Side-chain requirements for a minibinder against streptomycin 3'-kinase

The site considered here, on streptomycin 3'-kinase from Actinomycetes, posed a problem of mixed chemistry. Acidic side chains and exposed backbone groups lay beside nonpolar and aromatic patches, so a binder had to supply charge, hydrogen bonds and greasy surface within a small area. All structures and effects on binding described below were computational predictions, and none was measured.

Target sequence: MFSTRTWTRVTSGESGAEVHRSPDGRQHAKSVPAAREAELAGERDRIAWLATTGVPGPTVVDWHVDEGGACLVTSTVEGVPADSVSAGTLRRAWPAIVELVGALHGLPAGDCPFSRDLAAMWAVARDVVARGAVNAAFLPVEQQSTPPAELLARLSAELETRLAQEPADTVVCHGDLCLPNIILTPDGSAVAGLIDLGRLGRADSHADLALLLTNARETWTSESEATAADEAFTDIDDDRRRFYLHLDPLTWG

The starting design was a helical minibinder of 89 residues: MDEIEYIIKQLKKLAKIIRKLIKSVEDKGEYTKEEVEEFAEVQREVKFLRKQYREYVDEYGENEEVAELFQELNRLMRRFKKLLRRLSS

The predicted pose of the binder on its target:
Amino acid sequence: MFSTRTWTRVTSGESGAEVHRSPDGRQHAKSVPAAREAELAGERDRIAWLATTGVPGPTVVDWHVDEGGACLVTSTVEGVPADSVSAGTLRRAWPAIVELVGALHGLPAGDCPFSRDLAAMWAVARDVVARGAVNAAFLPVEQQSTPPAELLARLSAELETRLAQEPADTVVCHGDLCLPNIILTPDGSAVAGLIDLGRLGRADSHADLALLLTNARETWTSESEATAADEAFTDIDDDRRRFYLHLDPLTWG
Amino acid sequence: MDEIEYIIKQLKKLAKIIRKLIKSVEDKGEYTKEEVEEFAEVQREVKFLRKQYREYVDEYGENEEVAELFQELNRLMRRFKKLLRRLSS
């Protein structure tokens, strides 16, 4: 019988999910109540699928369900989160990050069984806004005093155009591609893997790139460094980058 | 006080605020509207200070203490956002 009683708790039980790390540090166990089982199973399936692709990430080690909830056990991606390193280290790692993102986005989209397309993201955003569940802290600073319904209305005016653009740039996206979810090898020379795969699915590549490039700007120490990092990715459409950047905070709630 | 000393002092103040917010929310297992608004104000101040520091770096080069403070502050802010996301879902 599987037990985490000798494991180290990583997150509080009050948050609705508990995360424990194995004594040797090589595994993590995430437990949720029964009401959240389907969500955790979706994360399990995404982890398992990505593991078949050659893009580095965790592996599913075990899965347990009982009347009290579900528990997902995964391998630990060993290394250092990219958000915890200096600008100098991130600059040296950037070519490896660009290459990894290229490998992910280059996977045959037809092989990916998960979708997180714009229509689905829009439906989530409408629901979150209608419930008054938008957290202002997730918004870009300049939007934090704007009512979420107004933010959604602005995006609605662009929606038809963004839907028309999506088919040509649909790739396998991480869905939450920010520096904390990119694990570097300890020497910082390569990407050890992607984590937090619960939003993985087919989407416009700008859904990933908007998050990555904006999140990385918190680390860069000069505008020229930030521009150089952005320019390592070709064919970025500024309007789509802005659209997906503004949509993302409205999908959390 | 000079520009870099001001930035250092402000970054240390903001890091303290975020550490307090993280502890409060983790201890309660929930957050208030006031705590979200306080964090949003920190986000605005950090954005302003980052712009000031980038201008400083363009003219004078990097300052190691400021760079370390931004790195720590970024980590704290991302940790708090992640906590808020967990409690919202």

Its second and third helices faced the target. Each variant was built on the running best and compared with it.

The first swap, F80M, replaced a third-helix phenylalanine that made no lasting contact with the target. With F80M, predicted binding came out stronger than for the starting design, and the variant became the running best. Met80 made no lasting contact either, so the interface did not explain the gain. The flexible side chain may have fitted better within the binder itself.

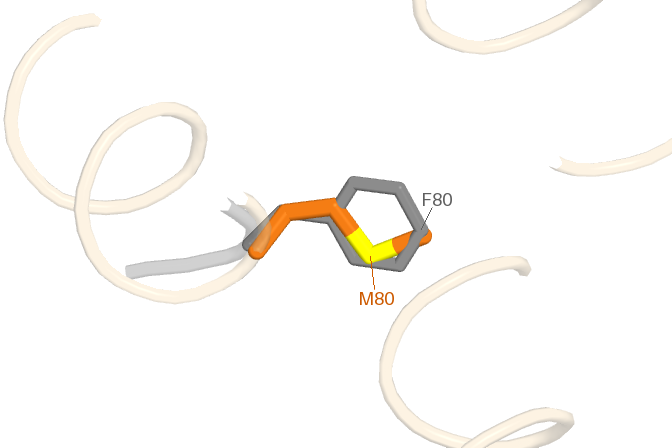
The F80M swap, with no target residue near enough to draw; close-ups show old side chains in gray, new ones in orange and target residues in blue. Dashes in these pictures mark polar contacts in a single prediction; the discussion ignores those that don't recur across predictions.

Q71V, K81I and S88Q came together on the third helix. Gln71 had hydrogen-bonded to the backbone of target Ser84 and Val85, Lys81 had rested on target Phe138, and Ser88 had only grazed Phe138 and Gly253. The predicted consequence was that binding improved, and all three swaps were carried forward. Val71 lay against Ser84, and Ile81 against Ala137 and Phe138. Gln88 covered Phe138 while hydrogen-bonding to target Asn135 and the backbone of Ala133, and binder Arg75 gained a salt bridge to target Asp83. Better coverage of the Phe138 patch was a plausible cause, although no single swap could be credited.

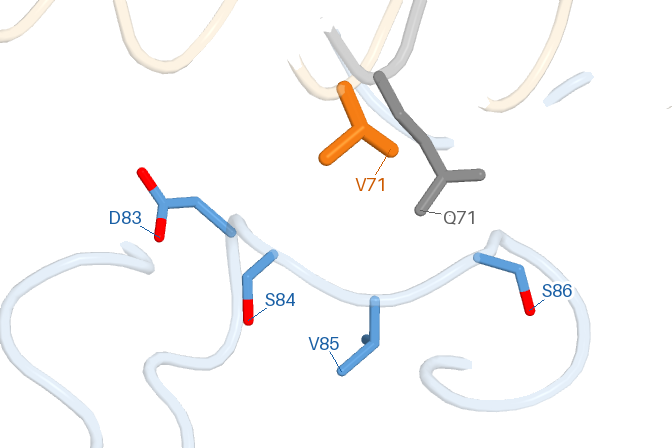
The Q71V swap beside target Asp83, Ser84, Val85 and Ser86.

The next variant combined V36I, A40V and R85K. Val36 and Ala40, on the second helix, had brushed target Asn135 and Gln144 respectively, while Arg85 had lain on Phe138 and Trp252 and paired with Asp176. The swaps appeared to have no effect on predicted binding and were not kept. Ile36 settled on Asn135 and Val40 on Ala136, Ala137 and Gln144. Lys85 kept the aromatic contacts but lost the salt bridge, as binder Arg75 lost its own to Asp83. Added packing may have offset the polar losses.

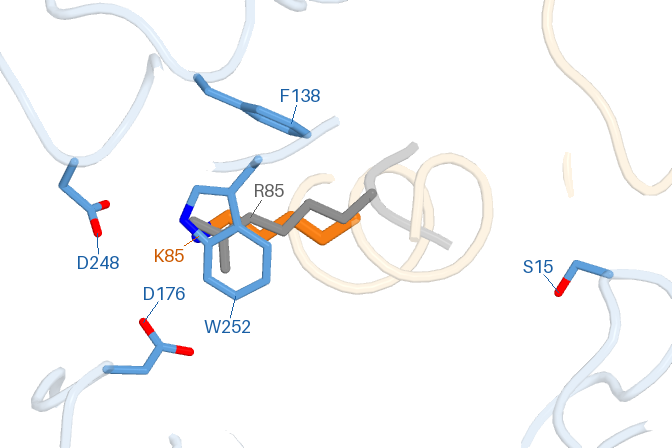
The R85K swap among target Ser15, Phe138, Asp176, Asp248 and Trp252.

E3I, E45N and R79S removed one charge from each helix. Glu3 and Glu45 had no steady partner on the target, and Arg79 had only skimmed target Ser12. With these swaps, the complex was expected to form about as readily, and the running best stood. None of the new residues held a contact, which suggested that these positions lay outside the working interface.

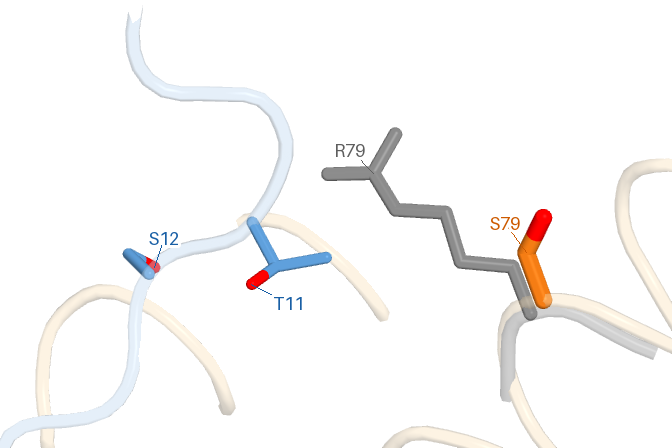
The R79S swap near target Thr11 and Ser12.

D2T altered a residue near the binder's amino terminus that had not engaged the target. The model suggested that D2T did not affect recognition, and it was set aside. Thr2 was likewise unengaged, and a salt bridge that appeared elsewhere, between binder Arg85 and target Asp248, brought no evident benefit.

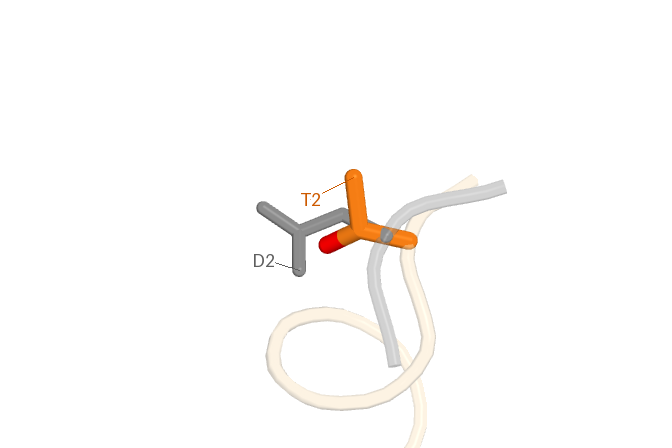
The D2T swap, with no target residue close enough to be drawn.

L84V shortened a third-helix leucine that had packed against target Phe138. With L84V, computed binding came out weaker than for the running best, and leucine was retained. Val84 still touched Phe138, but binder Ile81 slipped off Ala137. Valine has less reach and suits a helix less well than leucine, so it probably fitted the aromatic patch less snugly.

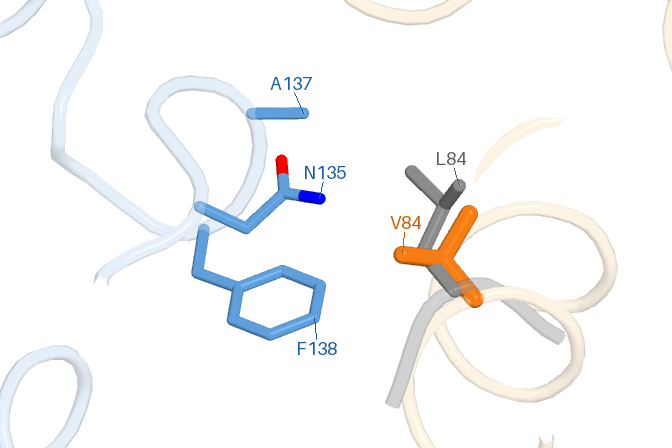
The L84V swap beside target Asn135, Ala137 and Phe138.

V36T, R44W and N74Q were then combined. Val36 had been a marginal contact, Arg44 had lain on target Val141 and hydrogen-bonded to Gln144, and Asn74 had bonded to the backbone of target Glu218. In the prediction, binding worsened greatly, and the variant was dropped. Thr36 remained marginal, and Trp44 lay on Val141 and Glu142 without the Gln144 bond. Gln74 traded the backbone bond for one to Thr219, and the Arg75 salt bridge disappeared. Disturbed polar pairing was a likely cause, but the swaps could not be separated.

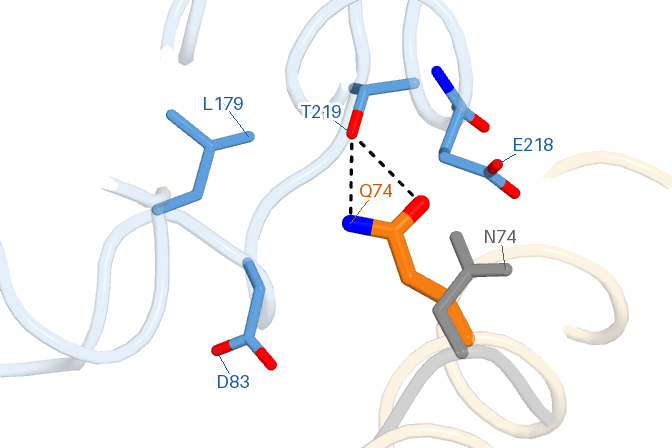
The N74Q swap among target Asp83, Leu179, Glu218 and Thr219.

R79Y put an aromatic ring in place of the arginine that skimmed target Ser12. It appeared to leave predicted binding unchanged and was not adopted. Tyr79 also only skimmed Ser12, consistent with an edge position indifferent to charge or bulk.

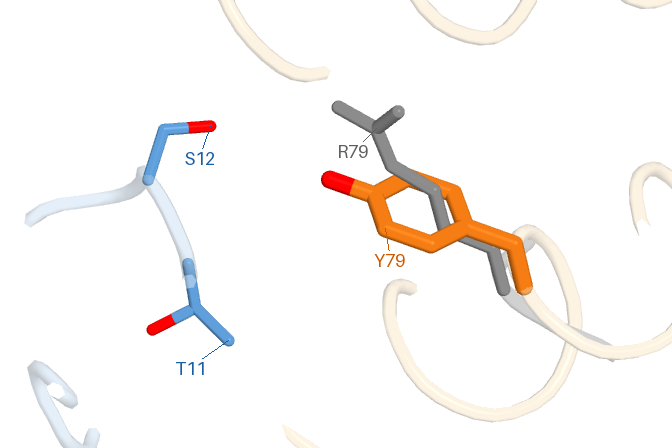
The R79Y swap near target Thr11 and Ser12.

R50N, E62D and N74S each shortened a polar side chain. Arg50, on the second helix, had lain along target Glu218 and bonded to its backbone, Glu62 had bonded from a loop to target Thr221, and Asn74 had shared the Glu218 backbone. With these swaps, the complex was predicted to form far less readily, so they were discarded. Ser74 preserved its hydrogen bond, whereas Asn50 and Asp62 lost hold of the target, and the Arg75 salt bridge was again absent. Insufficient reach at position 50 or 62 seemed the likeliest explanation.

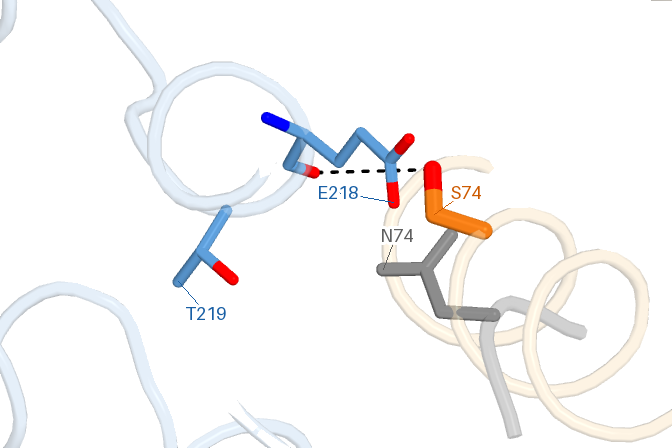
The N74S swap beside target Glu218 and Thr219.

Another variant joined R50W, L84V and R86K. Arg50 had held target Glu218, Leu84 had touched Phe138, and the backbone of Arg86 had bonded to target Arg36. The model suggested that the combination severely hindered recognition, and it was not kept. Trp50 spread over Glu218, Thr219 and Trp220 without the hydrogen bond, while neighbouring binder Arg54 lost its bonds to the backbone of target Arg217 and Trp220. Val84 stayed on Phe138, and Lys86 lay on Ser15 and Gly16. L84V had been unfavorable alone, and the bulky indole may have added to the loss by displacing Arg54.

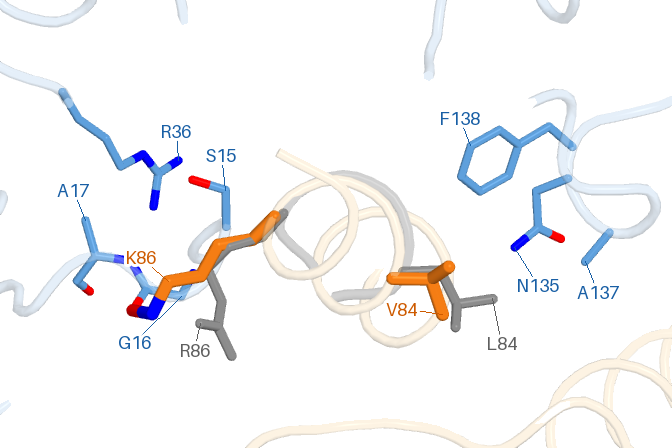
The R86K and L84V swaps with target Ser15, Gly16, Ala17, Arg36, Asn135, Ala137 and Phe138.

R86I changed only the third-helix residue whose backbone bonded to target Arg36. With R86I, modelled binding came out about equal to the running best, which was left unchanged. Ile86 touched target Gly16 and the backbone bond was gone, so neither that bond nor the charge seemed essential.

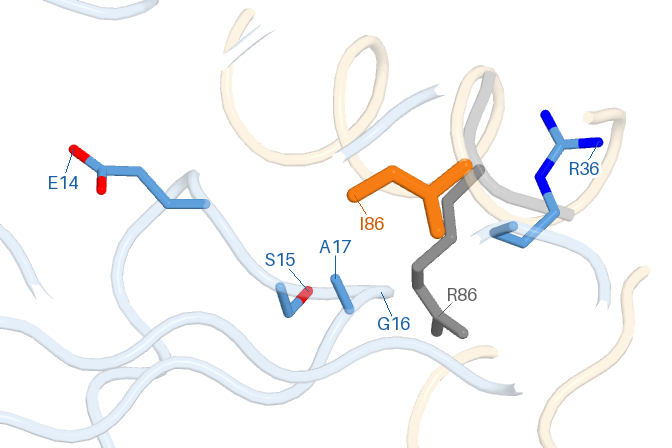
The R86I swap near target Glu14, Ser15, Gly16, Ala17 and Arg36.

R44T, R54Y and R78I removed three interface arginines. Arg44 had met target Val141 and Gln144, and Arg78 had rested on Pro180. Arg54 had bonded to the backbone of Arg217 and Trp220 and paired with Glu223, despite the like charge of Arg217. The computed result was that binding worsened, and the arginines stayed. Thr44 kept only Val141, Tyr54 kept the backbone bonds but not the salt bridge, and Ile78 touched Asp83 and Pro180. Losing positive charge against an acidic surface was a reasonable explanation for the group as a whole.

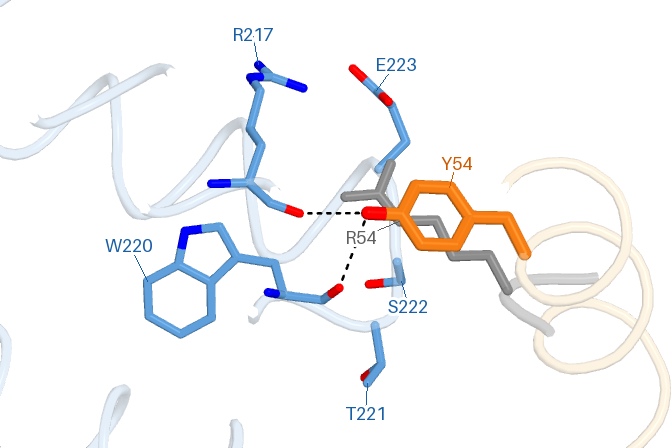
The R54Y swap beside target Arg217, Trp220, Thr221, Ser222 and Glu223.

N74K replaced the asparagine bonded to the backbone of target Glu218. It appeared to impair predicted binding, and asparagine was retained. Lys74 lay on Glu218 and bonded to Thr219 and the backbone of Asp83, but gave up the original bond, while binder Arg75 no longer packed on Asp83. Like glutamine, lysine was probably too long to reproduce the short link, and its charge did not compensate.

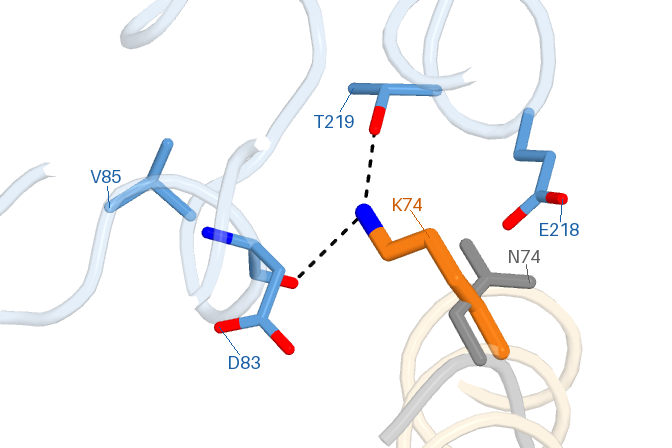
The N74K swap among target Asp83, Val85, Glu218 and Thr219.

I81T placed a smaller, more polar residue where isoleucine had covered target Ala137 and Phe138. With I81T, the complex was expected to form as readily as before, and the swap was not carried forward. Thr81 kept Phe138 alone. The Ala137 contact therefore seemed dispensable, and its loss was unlikely to account for the L84V result.

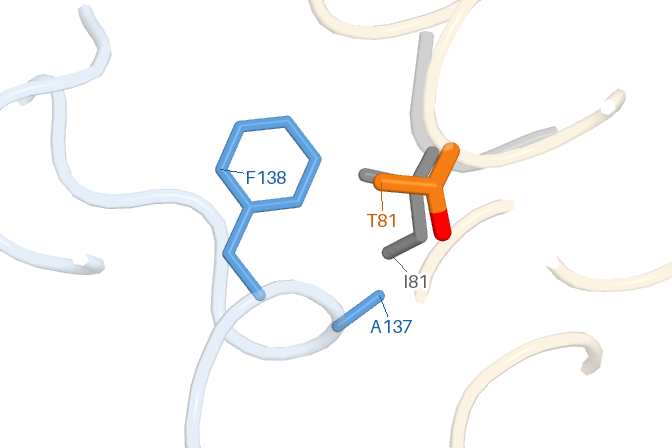
The I81T swap beside target Ala137 and Phe138.

The best design overall carried F80M, Q71V, K81I and S88Q. It was predicted to bind far better than the starting design, with a confidently modelled interface. Its sequence was: MDEIEYIIKQLKKLAKIIRKLIKSVEDKGEYTKEEVEEFAEVQREVKFLRKQYREYVDEYGENEEVAELFVELNRLMRRMIKLLRRLQS

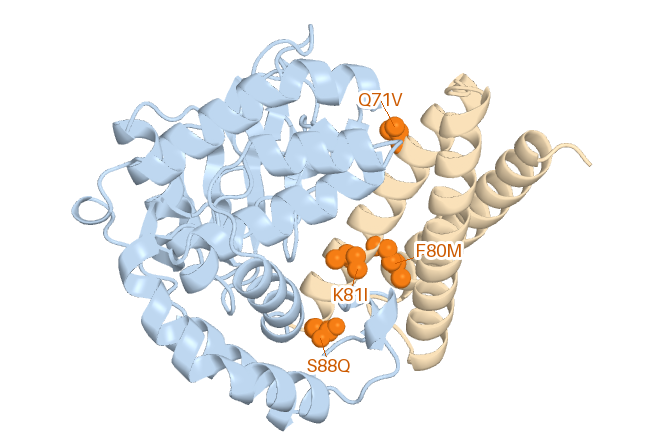
The final complex, with the target in pale blue, the binder in pale orange and the side chains that differ from the start as orange spheres.

Taken together, the predictions favored a binder that covered target Phe138 with leucine at position 84 and isoleucine or threonine at 81, flanked by Arg85 and Gln88. Methionine was preferred to phenylalanine at 80, and Val71 belonged to a favorable set of swaps. Along target residues 217 to 223, they favored long, charged side chains, namely binder Arg50, Arg54 and Glu62, together with a short hydrogen-bonding Asn74. Binder Arg44 and Arg78 also seemed worth keeping, although the evidence for these two and for positions 50, 54 and 62 came only from combined swaps. Positions 2, 3, 45, 79 and 86 tolerated the changes tried in the neutral variants. The changes to avoid were valine at 84, a long side chain at 74, and combinations that traded the second-helix arginines for short or aromatic residues.